Engineer: The target is a DUF4240 domain-containing protein: MKENEFWGIIDRSNDQDDFEKEILEYLCTLSTNSIIQFQNEFLSVMSCAHQFRLLEANFIISSYVSDDVFYSFRAWLISKGSEKYSKALEDPETIAEWLKTDEVENIYYSKISQLAETAFLANGENADNFFESIIYPEDPRMVIKWPESKEEFRRKYPKLVSKYWNQKLINELH

The starting nanobody, numbered sequentially, is: QVQLQESGGGLVQAGGSLRLSCAASGNTYIVDPMGWYRQAPGKEREFVAAIQFLGDTEYADSVKGRFTISRDNAKNTVYLQMNSLKPEDTAVYYCASIRLGYWGQGTQVTVSS

Computed backbone of the complex, before any changes:
């Protein structure tokens, strides 16, 4: 499966309330080899998004990050389609043009990273065959050098900071 | 997965000082508000202090002016400097990664009169 075919699958469904269900149903119609190829392309696209600028954007949007949080953020971004994904890789500020503040929590509900496995298992295969067939790319190395203040973040990402910067008061967290 | 390890607890006389440390490991980066909580026998766990990634702090009223929270982001370590300790500060002290929801095992602090 080539990258344009992968995006064809994602893009056909991304405006639907149940778009992940529609993707899953389509994947269930594919051969097990095509399901594996879809997952391999998803991981390749995921690896391309392994960039410090997107990690900084994730922090501004969500106010906390870890390896697992950033994995979920990148998976969610892929689920938004090829146009939003490509623009965000070029300039993370473009996320502020479409992500509503009341939808930030929805980032972590996406199951896009699990759909290929679910479809593979639905064909009567076992999980060991799935994971043995997957090609895991090496992630690009990130040079992690965090901005040291809100003002440094604002200079770098003025739109993201203006829309999402919400360091919840510590008393609200406990 | 993040692992939090507290150290620096012990027995100290009233009016004394202790410095607690909390080292975080298991991730390449942890960008989260960090906090200290404590639990005395028969009581509920209570907030002591918290620090944002960029350094803003908050303290429980019972410890303001006596305790100082700090962090070294390069070492993924959070500190609690406890001065002018009182017997009522006796508790198990827990480090937490607040938004991520990770907790340490706790370190005992005992303040004798």
């Amino acid at each position: 499966m080539k990258e344009n075919e992968f995006w064809g699958i994602i893009d056909r469904s991304n405006d639907q309330d149940d778009f992940e269900k529609e993707i899953l149903e389509y994947l269930c119609t594919l051969s097990t080899n095509s399901i594996i190829q879809f997952q391999n392309e998803f991981l390749s696209v995921m690896s391309c998004a392994h960039q410090f600028r997107l990690l900084e954007a994730n922090f501004i949007i969500s106010s906390y990050v870890s390896d697992d949080v950033f994995y979920s953020f990148r998976a969610w971004l892929i689920s938004k389609g090829s146009e939003k994904y490509s623009k965000a890789l070029e300039d993370p500020e473009t996320i502020a043009e479409w992500l509503k503040t009341d939808e930030v929590e929805n980032i972590y509900y996406s199951k896009i990273s699990q759909l290929a496995e679910t479809a593979f298992l639905a064909n009567g295969e076992n999980a060991d065959n799935f994971f043995e067939s997957i090609i895991y790319p090496e992630d690009p190395r990130m040079v992690i050098k965090w901005p040291e203040s809100k003002e440094e973040f604002r200079r770098k990402y003025p739109k993201l900071v203006s829309k999402y910067w919400n360091q919840k008061l510590i008393n609200e967290l406990h | 997965q993040v692992q939090l390890q507290e150290s620096g607890g012990g027995l100290v006389q009233a009016g004394g000082s202790l410095r607690l440390s909390c080292a975080a490991s298991g991730n390449t980066y942890i960008v989260d508000p960090m906090g200290w909580y404590r639990q005395a026998p028969g009581k509920e766990r209570e907030f002591v202090a918290a620090i944002q990634f960029l350094g803003d702090t908050e303290y429980a009223d019972s410890v303001k002016g006596r305790f100082t929270i700090s962090r070294d982001n390069a070492k993924n370590t959070v500190y609690l400097q406890m001065n002018s300790l009182k017997p009522e500060d006796t508790a198990v002290y827990y480090c937490a990664s607040i938004r991520l929801g990770y907790w340490g095992q706790g370190t005992q602090v005992t303040v004798s009169s």

Analyst: Every structure and binding outcome here is predicted rather than measured.

Engineer: Binder Thr28 hydrogen-bonds to target Asp67, while Val31 rests against target Phe59, Val65 and Trp146. T28I with V31P: gain, loss, or wash?

Analyst: A predicted loss. Ile28 loses its contact. Pro31 keeps the packing but, having no amide hydrogen, loses valine's backbone hydrogen bond with target Val65. Either missing bond could matter.

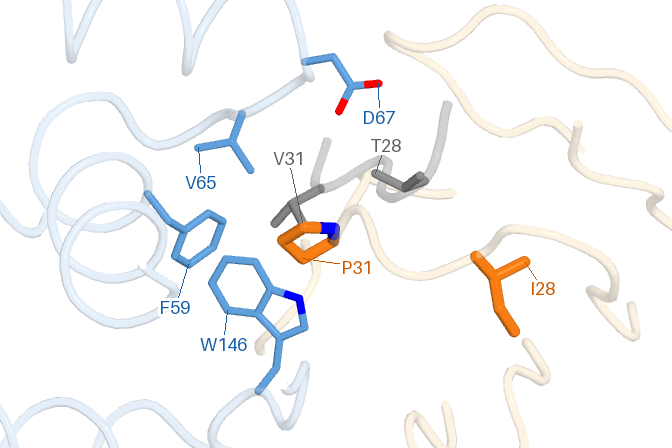
T28I and V31P (old side chains gray, new orange) with target Phe59, Val65, Asp67 and Trp146 (blue). Each close-up shows one of several predicted models, with close polar atoms joined by dashes; some don't hold up in repeat predictions, and the text doesn't count them.

Engineer: Binder Tyr29 nestles among target Leu55, Ser66, Asp67, Met142 and Ile144; Ala50 has no stable partner. Would Y29D with A50S help or hurt?

Analyst: Hurt, by prediction. Both new residues only graze the target. Aspartate probably suits this largely hydrophobic patch poorly, especially beside acidic Asp67.

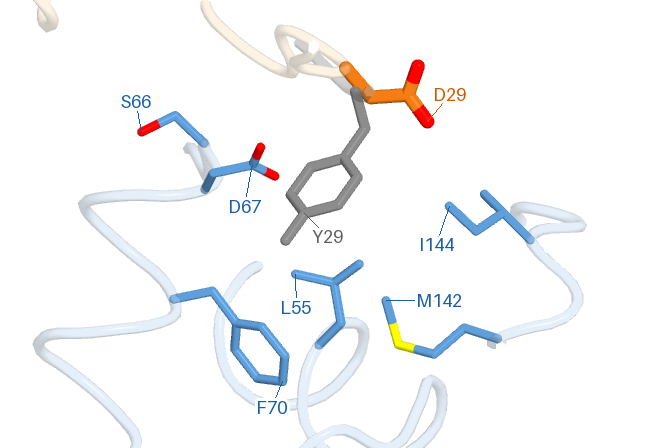
Y29D with target Leu55, Asp67, Met142 and Ile144.

Engineer: Binder Ile98 touches target Leu173, and Arg99 engages target Ser63 and Tyr64. I'm worried I98F with R99F might wreck binding. Should I be?

Analyst: No, predicted binding is about the same, so the baseline stays. Phe98 meets target Ile170, and Phe99 meets target Tyr64, Lys168 and Leu173. That packing may offset the lost hydrogen bond to Ser63.

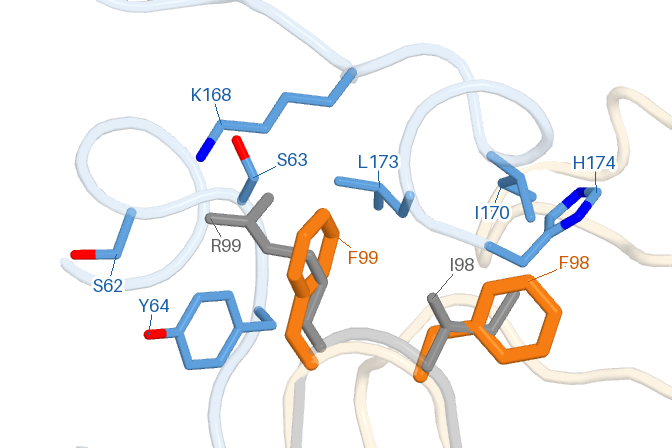
I98F and R99F with target Tyr64, Lys168, Ile170 and Leu173.

Engineer: Binder Asn27 touches target Asp67; Leu54 contacts target Glu148, Ser149, Phe153 and Trp165. Quick check on N27Q with L54F: gain, loss, or wash?

Analyst: A predicted gain, and the new baseline. The longer Gln27 hydrogen-bonds to target Ser66, Asp67 and Asp68, while Phe54 joins the target's aromatic Phe59, Phe153 and Trp165. Both reach and ring packing may contribute.

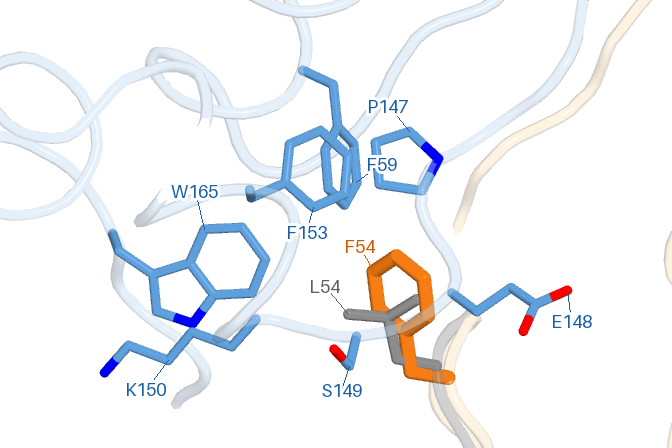
L54F with target Phe59, Glu148, Phe153 and Trp165.

Engineer: Binder Pro33 leans on target Ile170, and Asp56 has no lasting contact. Would P33E with D56G help or hurt?

Analyst: They're predicted to help, and both carry forward. Glu33 lies against target Leu169 and Ile170 and hydrogen-bonds to the latter's backbone, which proline's side chain cannot do. That plausibly helps, though Gly56, skimming Leu169, may contribute too.

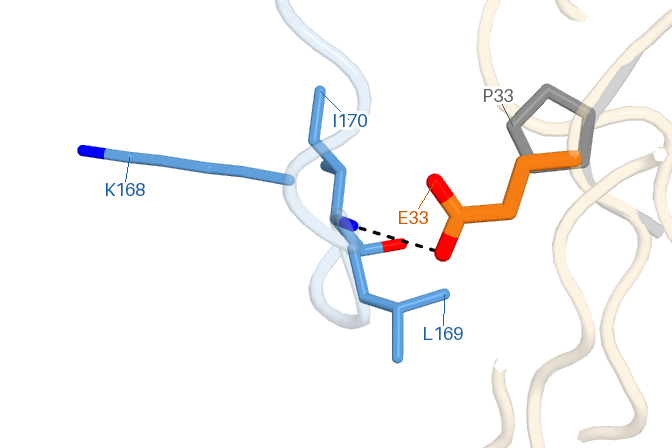
P33E with target Lys168, Leu169 and Ile170.

Engineer: Q27N and E33P revert those two hydrogen-bonding residues, and I30S replaces one that brushes target Val65. Should this combination worry me?

Analyst: Yes, binding is predicted to worsen greatly. Asn27 reaches only target Asp67, Pro33 loses the bond to target Ile170, and Ser30 makes little contact. Thinner hydrogen bonding at both sites is the likely cause.

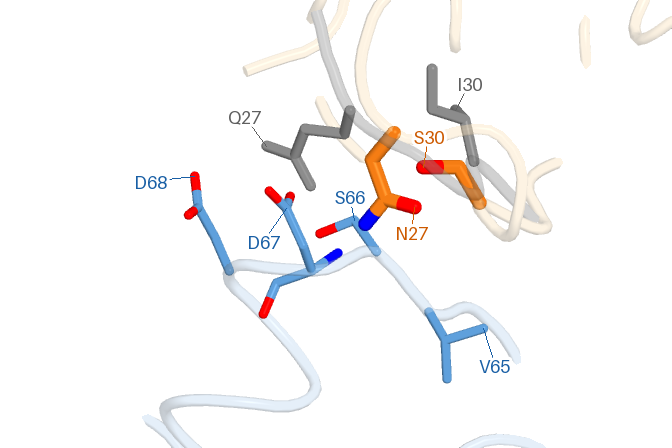
Q27N and I30S with target Val65, Ser66, Asp67 and Asp68.

Engineer: Binder Tyr29 fills its patch, including target Phe70. Arg99 touches target Ser63, Tyr64 and Ile170 and bonds to Lys168's backbone. Y29A with R99Q: gain, loss, or wash?

Analyst: A large predicted loss. Ala29 hardly reaches the target, and Gln99 retains only target Ser63 and Tyr64. Both substitutions probably leave gaps.

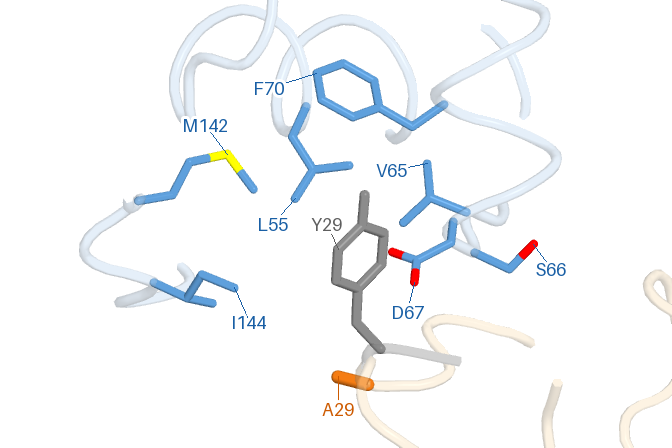
Y29A with target Leu55, Phe70, Met142 and Ile144.

Engineer: Would Y29R with V31Y help or hurt? They replace that tyrosine and the valine against target Phe59, Val65 and Trp146.

Analyst: Hurt badly, the prediction says. Arg29 packs only against target Ile144, and Tyr31 loses target Phe59. Both keep backbone hydrogen bonds, suggesting that side-chain fit is the trouble.

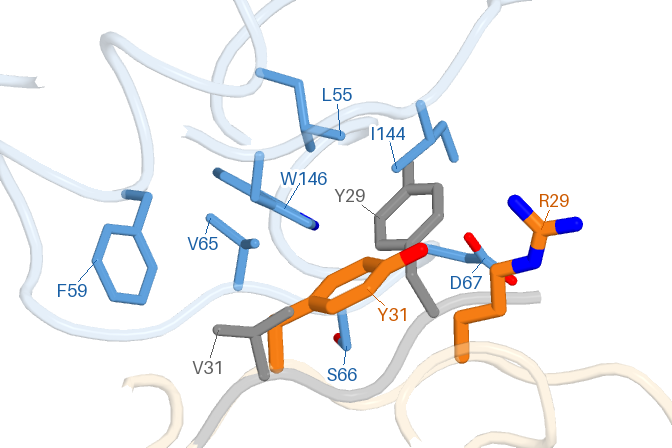
Y29R and V31Y with target Phe59, Val65, Ile144 and Trp146.

Engineer: Binder Phe53 contacts target Trp146, Ala96 grazes target Leu173, and Arg99 spans target Tyr64 and Lys168. Might F53K, A96E and R99Q wreck binding?

Analyst: Yes, predicted binding falls sharply. Lys53 moves to target Phe59, Glu96 finds no partner, and Gln99 keeps only Tyr64. Binder Glu33 also loses its hydrogen bond, so the damage may be shared.

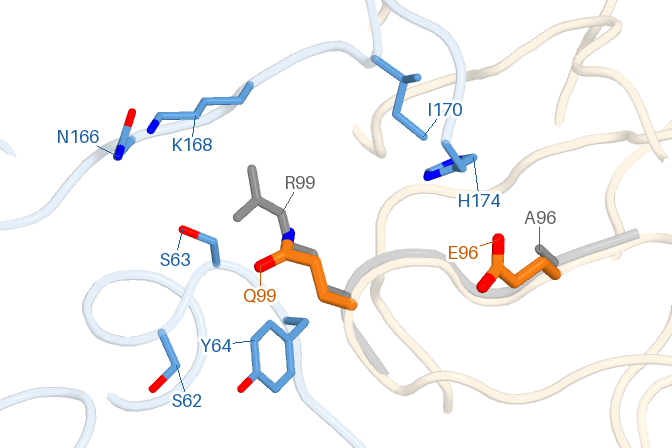
A96E and R99Q with target Ser63, Tyr64, Lys168 and Ile170.

Engineer: Binder Tyr29 occupies its patch, Phe53 meets target Trp146, and Ile98 touches target Ile170 and Leu173. Y29L, F53L and I98F: gain, loss, or wash?

Analyst: A large computed loss. Leu29 misses target Phe70, Met142 and Ile144, Leu53 trades Trp146 for target Phe59, and Phe98 keeps only Ile170. Hydrophobicity without matching shape seems insufficient.

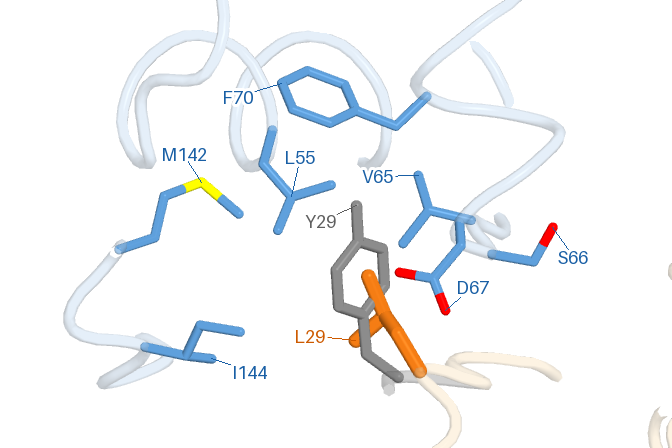
Y29L with target Leu55, Phe70, Met142 and Ile144.

Engineer: Binder Gln52 bonds to target Gln167's backbone and touches target Leu169, which binder Gly56 and Thr57 skim. Would Q52G, G56D and T57Y help or hurt?

Analyst: Help, by prediction, making this variant the baseline. Asp56 settles against Leu169, while Gly52 and Tyr57 only brush it. With a hydrogen bond gone, these contacts don't readily explain the gain.

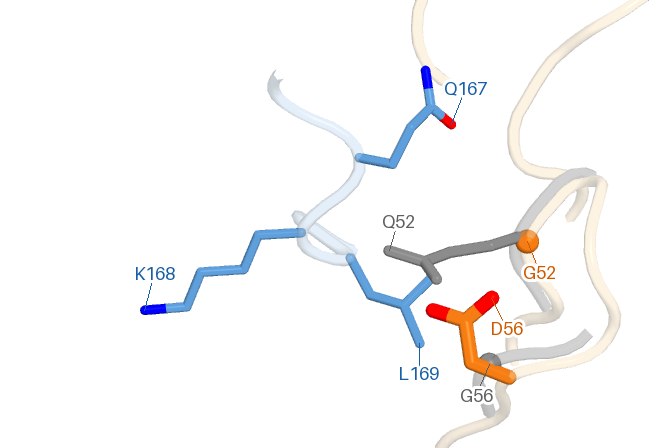
Q52G and G56D with target Gln167, Lys168 and Leu169.

Engineer: Binder Asp56 now rests on target Leu169, and Leu100 on target Tyr64 and Ser66. Should I worry about D56Y with L100R?

Analyst: Yes, modelled binding is much worse. Tyr56 loses contact, and Arg100 swaps Ser66 for target Val69. Framework contacts with target Asn171 also disappear, so the bulkier residues may disturb the wider fit.

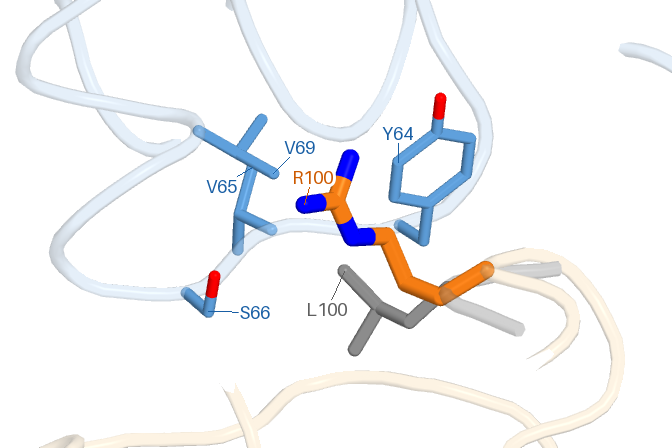
L100R with target Tyr64, Ser66 and Val69.

Engineer: Y29K replaces the ring in the hydrophobic patch, and S97K replaces a serine with no regular contact. Gain, loss, or wash?

Analyst: A large predicted loss. No reliable binding arrangement emerges, so the new contacts are unknown. Burying a charge at position 29 is one possible cause.

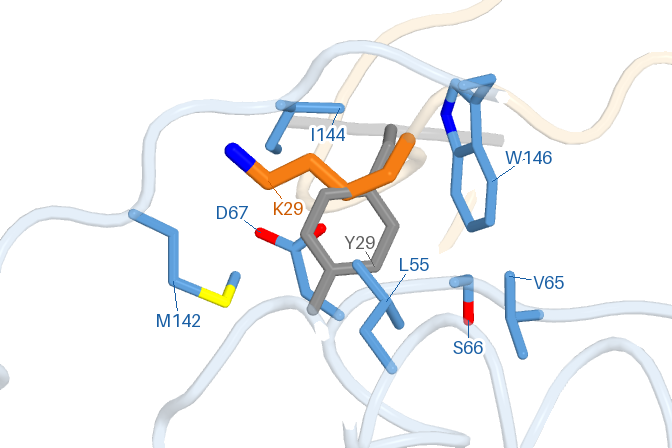
Y29K, overlaid on the baseline's pose, with target Leu55, Met142 and Ile144.

Engineer: Binder Tyr29 sits in its patch, Ile51 grazes target Leu169, and Arg99 bridges target Tyr64 and Lys168. Would Y29F, I51L and R99S help or hurt?

Analyst: They're predicted to hurt greatly. Phe29 preserves the ring's contacts, but Leu51 has none and Ser99 keeps only Tyr64. The lost bridge is my suspect, though it isn't isolated.

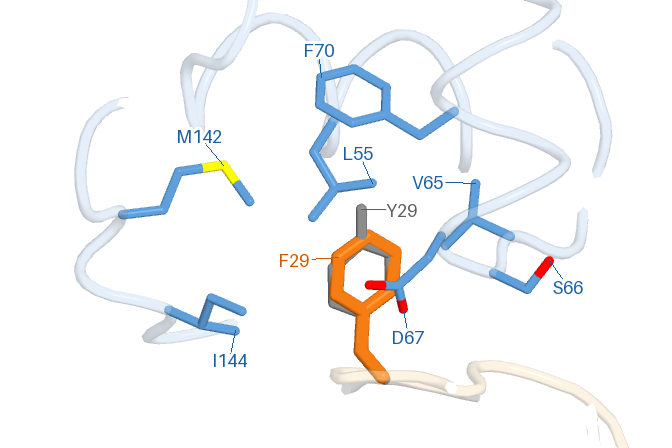
Y29F with target Leu55, Phe70, Met142 and Ile144.

Engineer: Take Y29F in that patch with E33P and G52Q. Binder Glu33 bonds to target Ile170, and Gly52 skims target Leu169. Is binding at risk?

Analyst: Yes, it's predicted to weaken. Phe29 again keeps its contacts and Gln52 touches Ile170, but Pro33 disengages. Losing glutamate's hydrogen bond may be responsible.

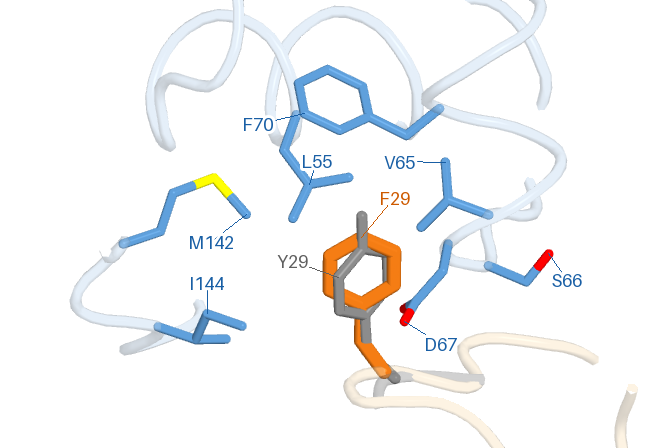
Y29F with target Ser66, Asp67, Phe70 and Ile144.

Engineer: Binder Asp32 and Arg99 both touch target Tyr64, with arginine also reaching target Ser63, Lys168 and Ile170. D32N with R99A: gain, loss, or wash?

Analyst: A large predicted loss. Both new residues contact only Tyr64, and the binder shifts position. Alanine is probably too short to link the two target loops.

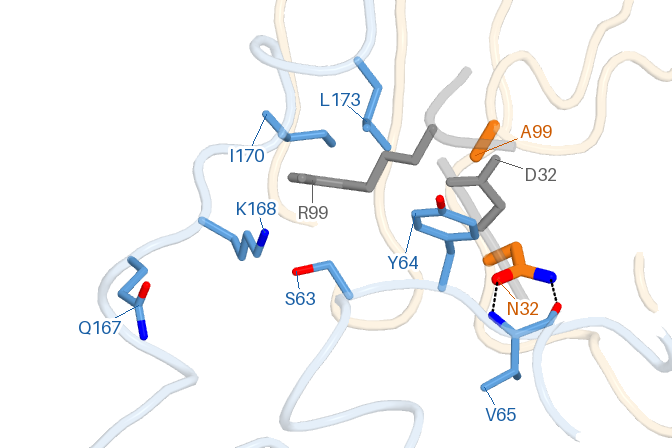
D32N and R99A with target Ser63, Tyr64, Lys168 and Ile170.

Engineer: Binder Val31 fits against target Phe59, Val65 and Trp146, while Ser97 lacks a partner. Would V31F with S97A help or hurt?

Analyst: Hurt, by prediction. Phe31 keeps its backbone bond with Val65 but loses the packing there, and Ala97 stays unengaged. The binder shifts and its Gln27 loses hydrogen bonds, suggesting the ring is too bulky.

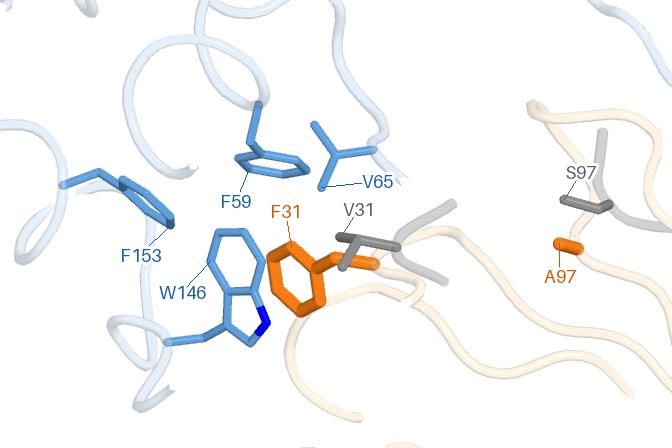
V31F and S97A with target Phe59, Val65, Trp146 and Phe153.

Engineer: Which design comes out best?

Analyst: The one carrying N27Q, P33E, Q52G, L54F and T57Y, predicted to bind far better than the start, with a confidently modelled interface: QVQLQESGGGLVQAGGSLRLSCAASGQTYIVDEMGWYRQAPGKEREFVAAIGFFGDYEYADSVKGRFTISRDNAKNTVYLQMNSLKPEDTAVYYCASIRLGYWGQGTQVTVSS

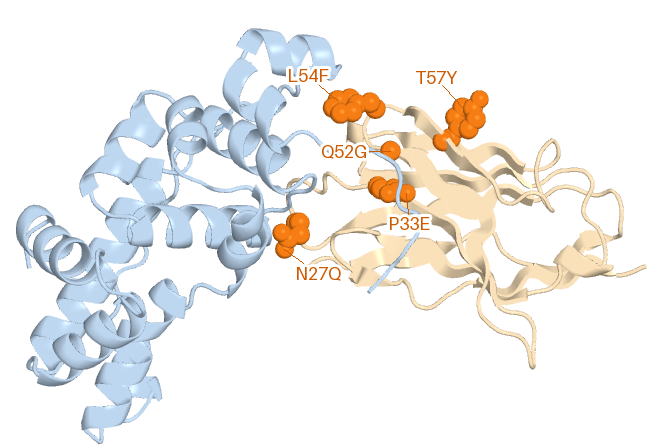
The final complex, with the target pale blue, the binder pale orange and changed side chains as orange spheres.

Engineer: What does this target want from a binder?

Analyst: Substitutions come in groups here, so individual roles are inferred. The predictions favor an aromatic ring at binder position 29 against target Leu55, Phe70, Met142 and Ile144, and compact Val31, backbone-bonded to target Val65. They favor phenylalanines at 53 and 54 against the target's aromatic residues.

For hydrogen bonds, they favor binder Gln27 and Thr28 along target Ser66 to Asp68, and Glu33 at target Ile170's backbone. Position 99 seems to need enough reach to link target Tyr64 and Lys168, as arginine or phenylalanine does.

They argue against small, aliphatic or charged residues at 29, proline or large rings at 31, proline at 33, and shorter side chains such as glutamine, serine or alanine at 99.